Target, a DUF4809 domain-containing protein from Vagococcus: MKKIKVSSAVDLTEGGCNACGTVKCVMYTLEIDGREIALENMTVNELVRALAIHEGWRQELVVGMLDEHVVYRKDSKQVKLEEEYDQLTFSQGSQRLITRDFLEIPNEVTQKANEILTTFFDVDGYTFEMS

Starting minibinder: NKFKSPADEEQALQNNEVRRLYRIADTYLRRIDRGKVWIEENLSESQKARVDAFVAELDRIGAAVKNPKSDLDEVKQDSYALLDEAKSLVRDIQ

Predicted starting complex, target first:
């Protein structure tokens, strides 16, 4: 299993969030394979996206008239993600996993992200070290 | 690092929550914008007014989030109400 170091800091960043402007937010950083990846929030969706992209998956947005979904692609594999408010549905073929995006306990977020990544994204999982 | 007190972290996490709610509402705006031609051709004037009201409220909340004098609890309440309207609106116009 790869090890991920998670750190956070309260930060005032201009343009770090259009909605936030100059207000204080918590900013998160993942350290994996000698790289740092910034997250705005510790949510299931942001964590899965960052790590899937790190593992070589390409994210695409598929848009309809009033709906949309995400597809992650790597080689001949693809994973579908449907987002509706706080609910995420990941699917591949007949296999599905449904979760809330925001879970109040950070360990629940990392555990759920690991479950999704090991189920759909062809990885062995990660060990998260909270700093 | 002057931002490491528990009170600073709690305030920052509340700001994160507001930012997250705003971004979710903005996703519904993007869906509405993408469907605008269909909306113009298929919705009644009262439904179009409802779409316009959603856009206006999202703009108002976006400005409130950027304003450090805003009442954060009020912004959160308004954001949750906007998300409820967004879900109902998209359901009703589909």
């Amino acid at each position: 299993m790869k090890k991920i170091k998670v750190s956070s800091a309260v930060d005032l960043t201009e343009g770090g969030c259009n909605a936030c402007g100059t207000v204080k937010c918590v900013m998160y950083t993942l350290e994996i394979d000698g790289r740092e990846i910034a997250l705005e929030n510790m949510t299931v969706n942001e964590l899965v996206r960052a790590l899937a992209i790190h593992e070589g998956w390409r994210q695409e947005l598929v848009v309809g008239m009033l709906d949309e979904h995400v597809v992650y692609r790597k080689d001949s594999k693809q994973v579908k993600l449907e987002e509706e408010y706080d609910q995420l549905t990941f699917s591949q073929g007949s296999q599905r996993l449904i979760t809330r995006d925001f879970l109040e306990i950070p360990n629940e977020v990392t555990q759920k992200a690991n479950e999704i990544l090991t189920t759909f994204f062809d990885v062995d999982g990660y060990t998260f070290e909270m700093s | 690092n002057k931002f490491k007190s528990p009170a600073d972290e709690e305030q920052a996490l509340q700001n994160n929550e507001v930012r997250r709610l705003y971004r979710i509402a903005d996703t519904y705006l993007r869906r509405i914008d993408r469907g605008k031609v269909w909306i113009e051709e298929n919705l009644s004037e009262s439904q179009k007014a409802r779409v316009d009201a959603f856009v206006a409220e999202l703009d108002r909340i976006g400005a409130a989030v950027k304003n450090p004098k805003s009442d954060l609890d009020e912004v959160k309440q308004d954001s949750y109400a906007l998300l409820d309207e967004a879900k109902s609106l998209v359901r009703d116009i589909q």

All structures and binding changes described here were predicted computationally rather than observed experimentally.

## Design 1

Binder helix 1 received p.Arg20Tyr and p.Asp26Arg. Arg20 had rested against target Phe102, whereas Asp26 had no stable contact. The pair was predicted to be affinity-neutral and was not retained. Tyr20 touched target Thr43, Asp101 and Phe102 and hydrogen-bonded to Asp101, but binder Arg19 lost a hydrogen bond to the target Glu40 backbone, possibly offsetting these gains. Arg26 stayed unengaged.

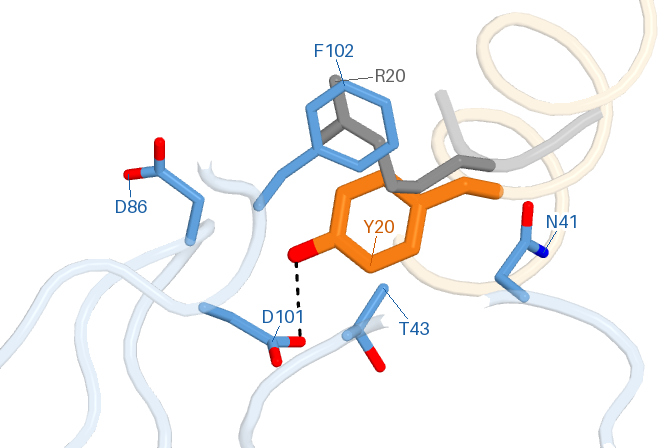
Binder p.Arg20Tyr (old side chain gray, new orange) with target residues in blue, including Thr43, Asp101 and Phe102. The close-ups each come from a single predicted structure, whose polar contacts are dashed; a bond that most other predictions lack is treated as absent in the text.

## Design 2

This design combined p.Arg34Ile (helix 1) and p.Leu83Ile (helix 3). Arg34 had engaged target Val63, the Gly64 backbone and, through a salt bridge, Glu68; Leu83 had contacted target Tyr85. Against the parent sequence, predicted binding was far weaker, and both mutations were dropped. No reliable complex was obtained. Isoleucine cannot reproduce arginine's polar bonds, a plausible cause, although either mutation could have contributed.

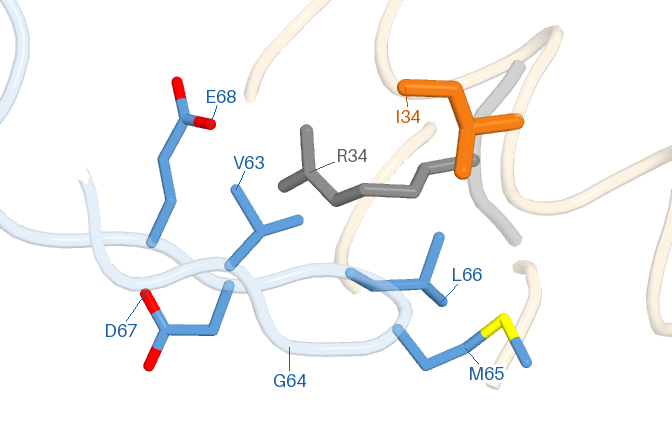
Binder p.Arg34Ile near target Val63, Gly64 and Glu68.

## Design 3

The mutations were p.Phe3Val (N-terminal loop) and p.Ala12Leu (helix 1). Phe3 had lain against target Val10 and Lys24, and Ala12 against Val10 and Cys25. The variant seemed, in the model, to bind much less strongly than the parent sequence and was discarded. Val3 only grazed target Val10, while Leu12 met Val10, Lys24 and Val26. Lost aromatic coverage or added bulk against these strands may have been responsible.

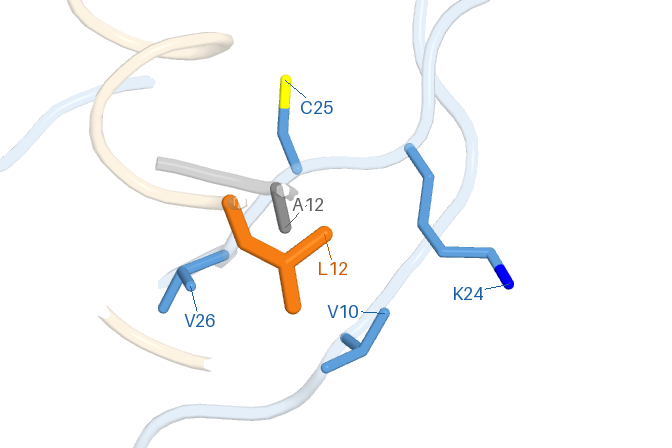
Binder p.Ala12Leu beside target Val10, Lys24, Cys25 and Val26.

## Design 4

Helix 1 received p.Leu13Ile, p.Tyr28Val and p.Gly35Ser. Leu13 had packed against target Val26; Tyr28 had lightly touched target Glu84 and Tyr85, and Gly35 target Met65 and Leu66. Together they produced weaker predicted binding and were not kept. Ser35 hydrogen-bonded to the target Met65 backbone, but Ile13 and Val28 made only marginal contact, and binder Arg31 lost its bond to the target Leu66 backbone. Poorer packing probably outweighed the new bond.

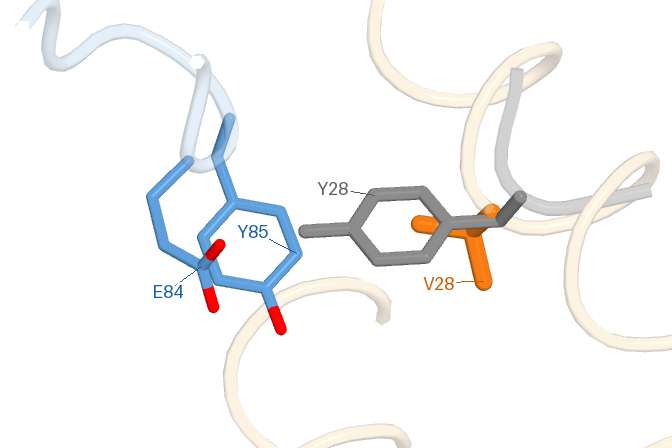
Binder p.Tyr28Val with target Glu84 and Tyr85.

## Design 5

This design introduced p.Glu9Lys and p.Asn15Tyr (helix 1) with p.Lys66Arg (helix 2). Asn15 had contacted target Val23 and hydrogen-bonded to the Lys24 backbone. Glu9 had brushed target Val10 and Val26, and Lys66 target residues 18–20. The mutations improved predicted binding, and the design became the parent sequence. In a shifted pose, Tyr15 covered target Thr13, Val23 and Cys25, Arg66 met target Gly15 and Gly16, and binder Pro68 reached target Cys20. Lys9 had no stable contact. Broader packing may have helped, but individual contributions were unresolved.

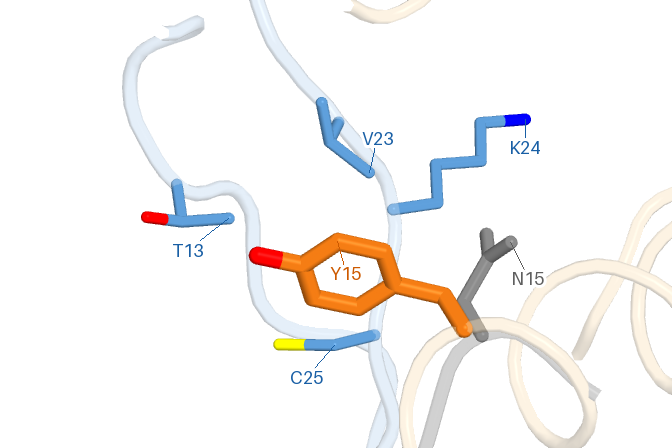
Binder p.Asn15Tyr with target Thr13, Val23, Lys24 and Cys25.

## Design 6

Helix 1 received p.Asp8Tyr, p.Ile24Gln and p.Arg34Met. Asp8 and Arg34 had formed salt bridges with target Lys24 and Glu68, respectively, and Ile24 had contacted target Tyr85. The combination was predicted to be strongly affinity-reducing and was rejected. The binder could not be placed confidently, perhaps because two charge pairs and a hydrophobic contact were disturbed at once.

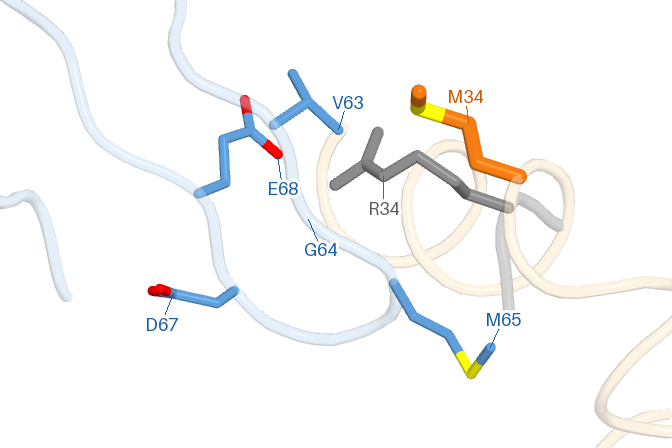
Binder p.Arg34Met near target Val63, Gly64, Asp67 and Glu68.

## Design 7

Three helix 1 arginines were replaced through p.Arg20Val, p.Arg31Tyr and p.Arg34His. Arg20 had touched target Asn41 and Phe102, and Arg31 target Leu66; Arg34 had bonded to target Glu68 and the Gly64 and Asp67 backbones. Relative to the parent sequence, modelled binding was much weaker, so none was retained. No dependable pose emerged. Removing long, positive side chains from an acidic surface was a likely cause.

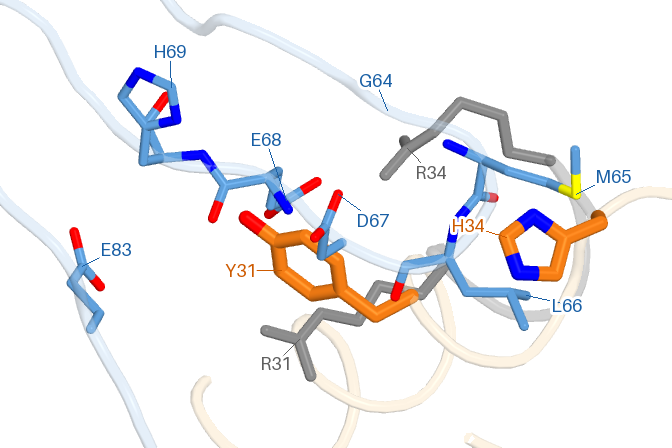
Binder p.Arg31Tyr and p.Arg34His, superimposed on the earlier design's pose, near target Gly64, Leu66, Asp67 and Glu68.

## Design 8

Here p.Arg20Tyr was introduced alone, replacing the helix 1 side chain that touched target Asn41 and Phe102. The variant appeared, by prediction, to bind less strongly than the parent sequence and was dropped. Tyr20 again hydrogen-bonded to target Asp101, but binder Asp8 lost its salt bridge and binder Tyr15 lost target Thr13 and Cys25. The rigid ring may have fitted locally at the expense of distant contacts.

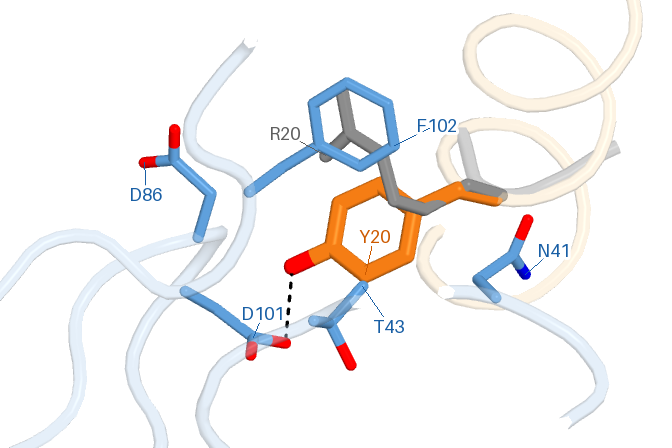
Binder p.Arg20Tyr near target Asn41, Thr43, Asp101 and Phe102.

## Design 9

The mutations were p.Arg19His (helix 1) and p.Pro68Tyr (the loop after helix 2). Arg19 had contacted target Glu40, and Pro68 target Cys20 and Val23. They produced far weaker computed binding and were discarded. His19 disengaged, Tyr68 merely skimmed target Val23, and binder Tyr15 again lost target Thr13 and Cys25. Histidine may have been too short, or tyrosine too bulky for the space that proline occupied.

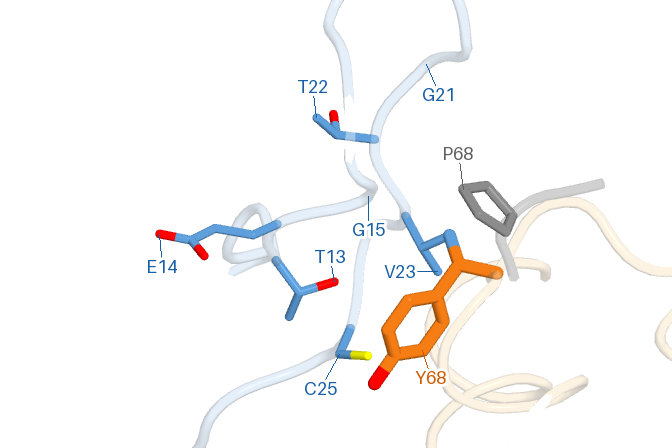
Binder p.Pro68Tyr near target Thr13, Gly21, Thr22 and Val23.

## Design 10

The single mutation p.Asp8Asn altered a helix 1 residue that had formed a salt bridge with target Lys24. It impaired predicted binding and was not kept. Asn8 only brushed target Val10, and binder Tyr15 and Pro68 each lost contacts. Because asparagine is close to aspartate in size, the negative charge probably mattered.

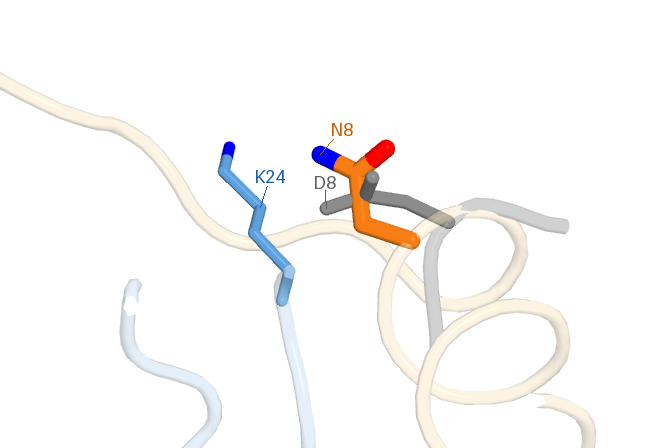
Binder p.Asp8Asn with target Lys24.

## Design 11

In helix 1, p.Arg23Thr replaced the salt-bridge partner of target Glu40. The change was modelled as affinity-reducing, and the parent sequence was kept. Thr23 made no lasting contact, presumably because a short, neutral side chain could neither reach nor complement the glutamate.

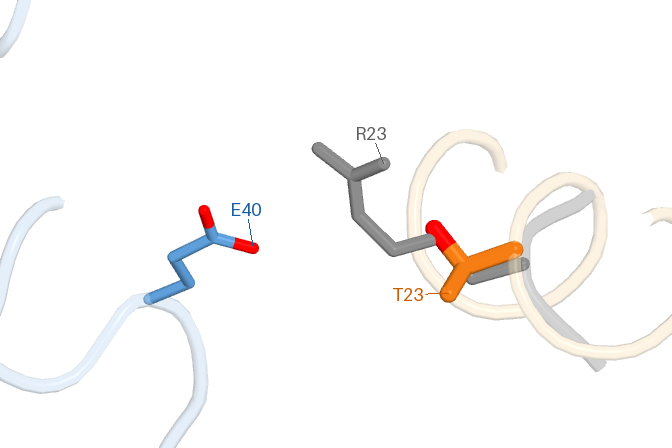
Binder p.Arg23Thr with target Glu40.

## Design 12

The N-terminal loop received p.Lys2Arg, where lysine had only grazed target Val10. Compared with the parent sequence, predicted binding was about equivalent, and the mutation was not adopted. Arg2 lightly touched target Ala9 and Val10, and binder Tyr28 gained a hydrogen bond to the target Tyr85 backbone. The swap preserved charge at a peripheral position, which probably explained its tolerance.

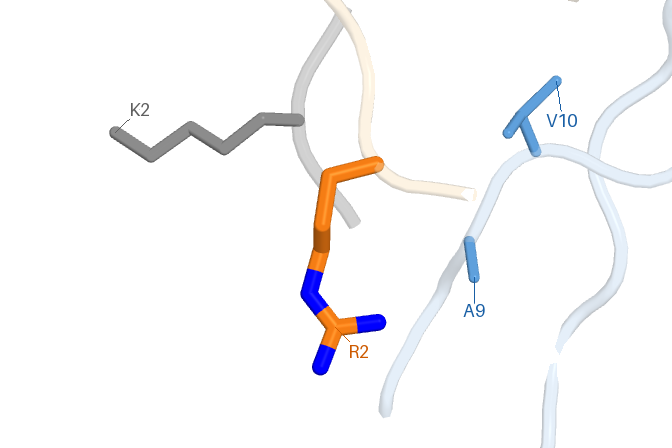
Binder p.Lys2Arg beside target Ala9 and Val10.

## Design 13

Next, p.Asp26Arg was introduced alone at a helix 1 position with no persistent target contact. The variant seemed, computationally, to bind more strongly than the parent sequence and replaced it. Arg26 also made no stable contact. Binder Tyr28 gained the same hydrogen bond as in the neutral design 12, so contacts did not explain the improvement. Longer-range attraction to the acidic target was one possibility. In design 1, this benefit may have masked a cost of p.Arg20Tyr.

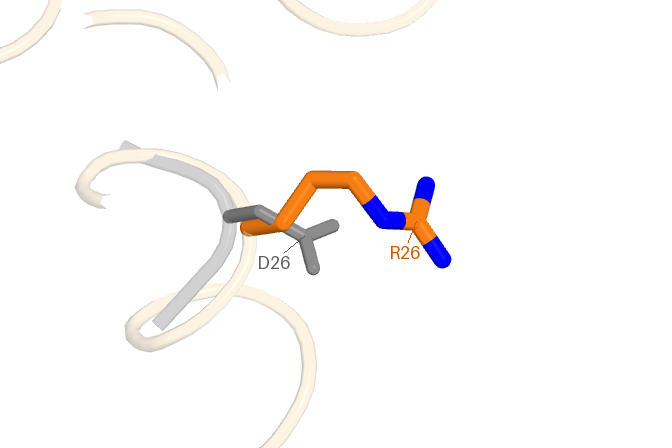
Binder p.Asp26Arg, with no target residue near enough to be drawn.

## Design 14

This design combined p.Phe3Leu (N-terminal loop), p.Arg20Glu (helix 1) and p.Arg66Trp (helix 2). Phe3 had contacted target Val10 and Val26; Arg20, target Asn41, Thr43 and Phe102; and Arg66, target Gly16. The result was much weaker predicted binding, and all three were dropped. Leu3 retained only target Val10, and Trp66 touched target Thr13, Gly15 and Val23 but lost the backbone bond to Gly16. Glu20 lay near target Glu46 and Asp101, so charge repulsion probably contributed.

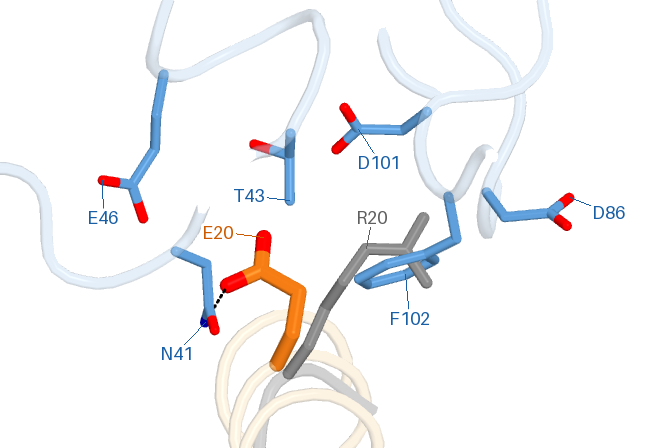
Binder p.Arg20Glu near target Thr43, Glu46, Asp101 and Phe102.

## Design 15

The reversion p.Tyr15Asn removed the helix 1 ring that covered target Thr13, Val23 and Cys25. It severely impaired predicted binding and was rejected. Asn15 regained its hydrogen bond to the target Lys24 backbone but packed only against Val23, and binder Arg31 lost a salt bridge with target Glu84. Broad aromatic coverage appeared more valuable than that hydrogen bond, supporting a major role for Tyr15 in design 5.

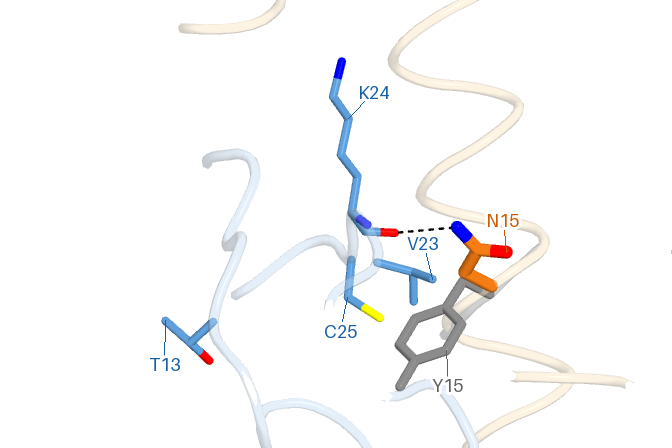
Binder p.Tyr15Asn with target Thr13, Val23, Lys24 and Cys25.

## Design 16

The mutations p.Ile24Phe (helix 1) and p.Tyr80Gln (helix 3) replaced two residues that had touched target Tyr85. The pair was predicted to be affinity-enhancing and gave the new parent sequence. Phe24 extended across target Glu83, Glu84 and Tyr85, while Gln80 disengaged. Binder Arg20 left target Phe102 and formed hydrogen bonds with the Tyr85 side chain and backbone. Repacking around this tyrosine probably helped, although neither mutation was tested alone.

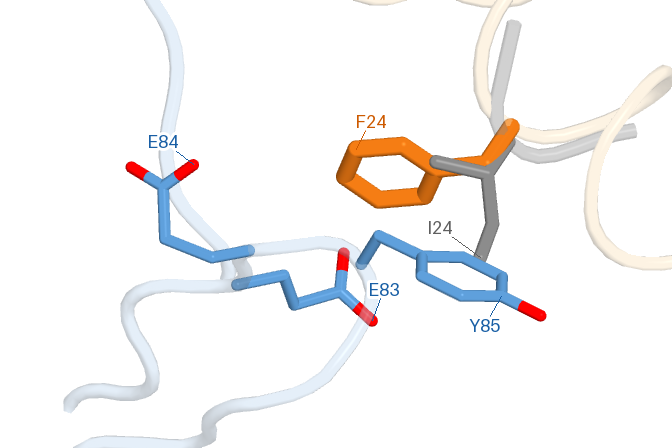
Binder p.Ile24Phe with target Glu83, Glu84 and Tyr85.

## Design 17

Helix 1 received p.Arg20Lys and p.Arg34Leu. Arg20 had bonded to target Tyr85 and Asp101, and Arg34 to target Gly64, Asp67 and Glu68. Against the parent sequence, computed binding was weaker, and neither was retained. Lys20 preserved the salt bridge but lost the bond to the target Tyr85 side chain. Leu34 touched target Val63 and Gly64 without polar bonds. Arginine's capacity for several simultaneous hydrogen bonds was probably missed at one or both positions.

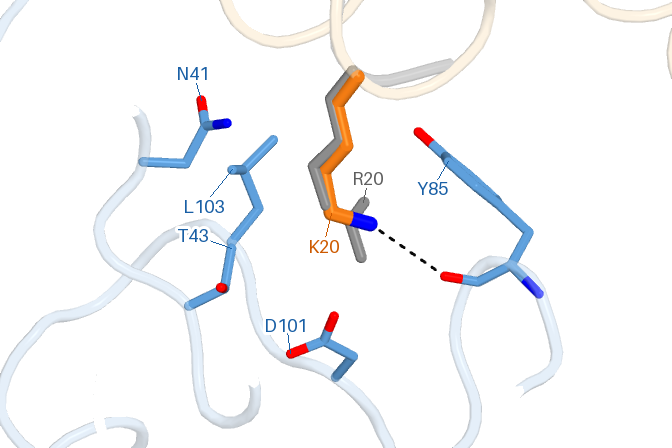
Binder p.Arg20Lys near target Thr43, Tyr85 and Asp101.

## Final sequence and target preferences

Design 16 was the best overall: NKFKSPADKEQALQYNEVRRLYRFARTYLRRIDRGKVWIEENLSESQKARVDAFVAELDRIGAAVRNPKSDLDEVKQDSQALLDEAKSLVRDIQ

It carried p.Glu9Lys, p.Asn15Tyr, p.Ile24Phe, p.Asp26Arg, p.Lys66Arg and p.Tyr80Gln. Its interface was modelled with confidence, and its predicted binding was far stronger than that of the starting design.

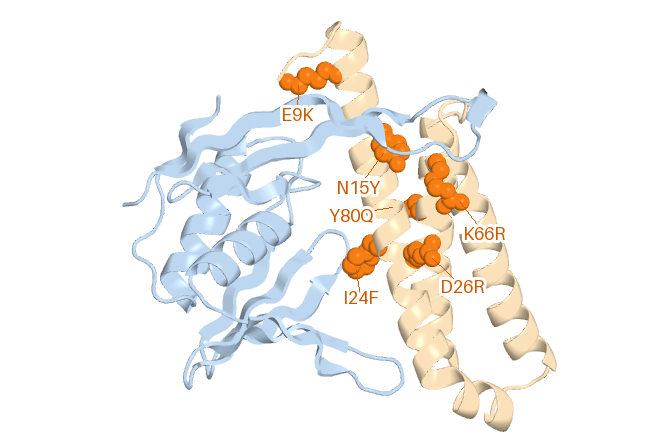
The final complex, with the target pale blue, the binder pale orange and side chains differing from the start as orange spheres.

The predictions favored an interface carried mainly by binder helix 1, combining aromatic packing with complementary charges. Single mutations supported binder Tyr15 over target Thr13, Val23 and Cys25; Asp8 opposite target Lys24; Arg23 opposite target Glu40; and arginine rather than tyrosine at position 20, near target Asp101. Arginine was also preferred to aspartate at position 26, despite lacking direct contact.

Combined mutations suggested, less directly, keeping binder Phe3 against target Val10 and Val26, Phe24 against target Tyr85, compact Pro68 against target residues 20–23, and Arg34 at target Glu68 and the adjoining loop backbone. The predictions argued against shrinking the aromatic contacts, neutralizing salt-bridge partners, placing an acidic residue at position 20, or accepting a new hydrogen bond at the cost of broader packing.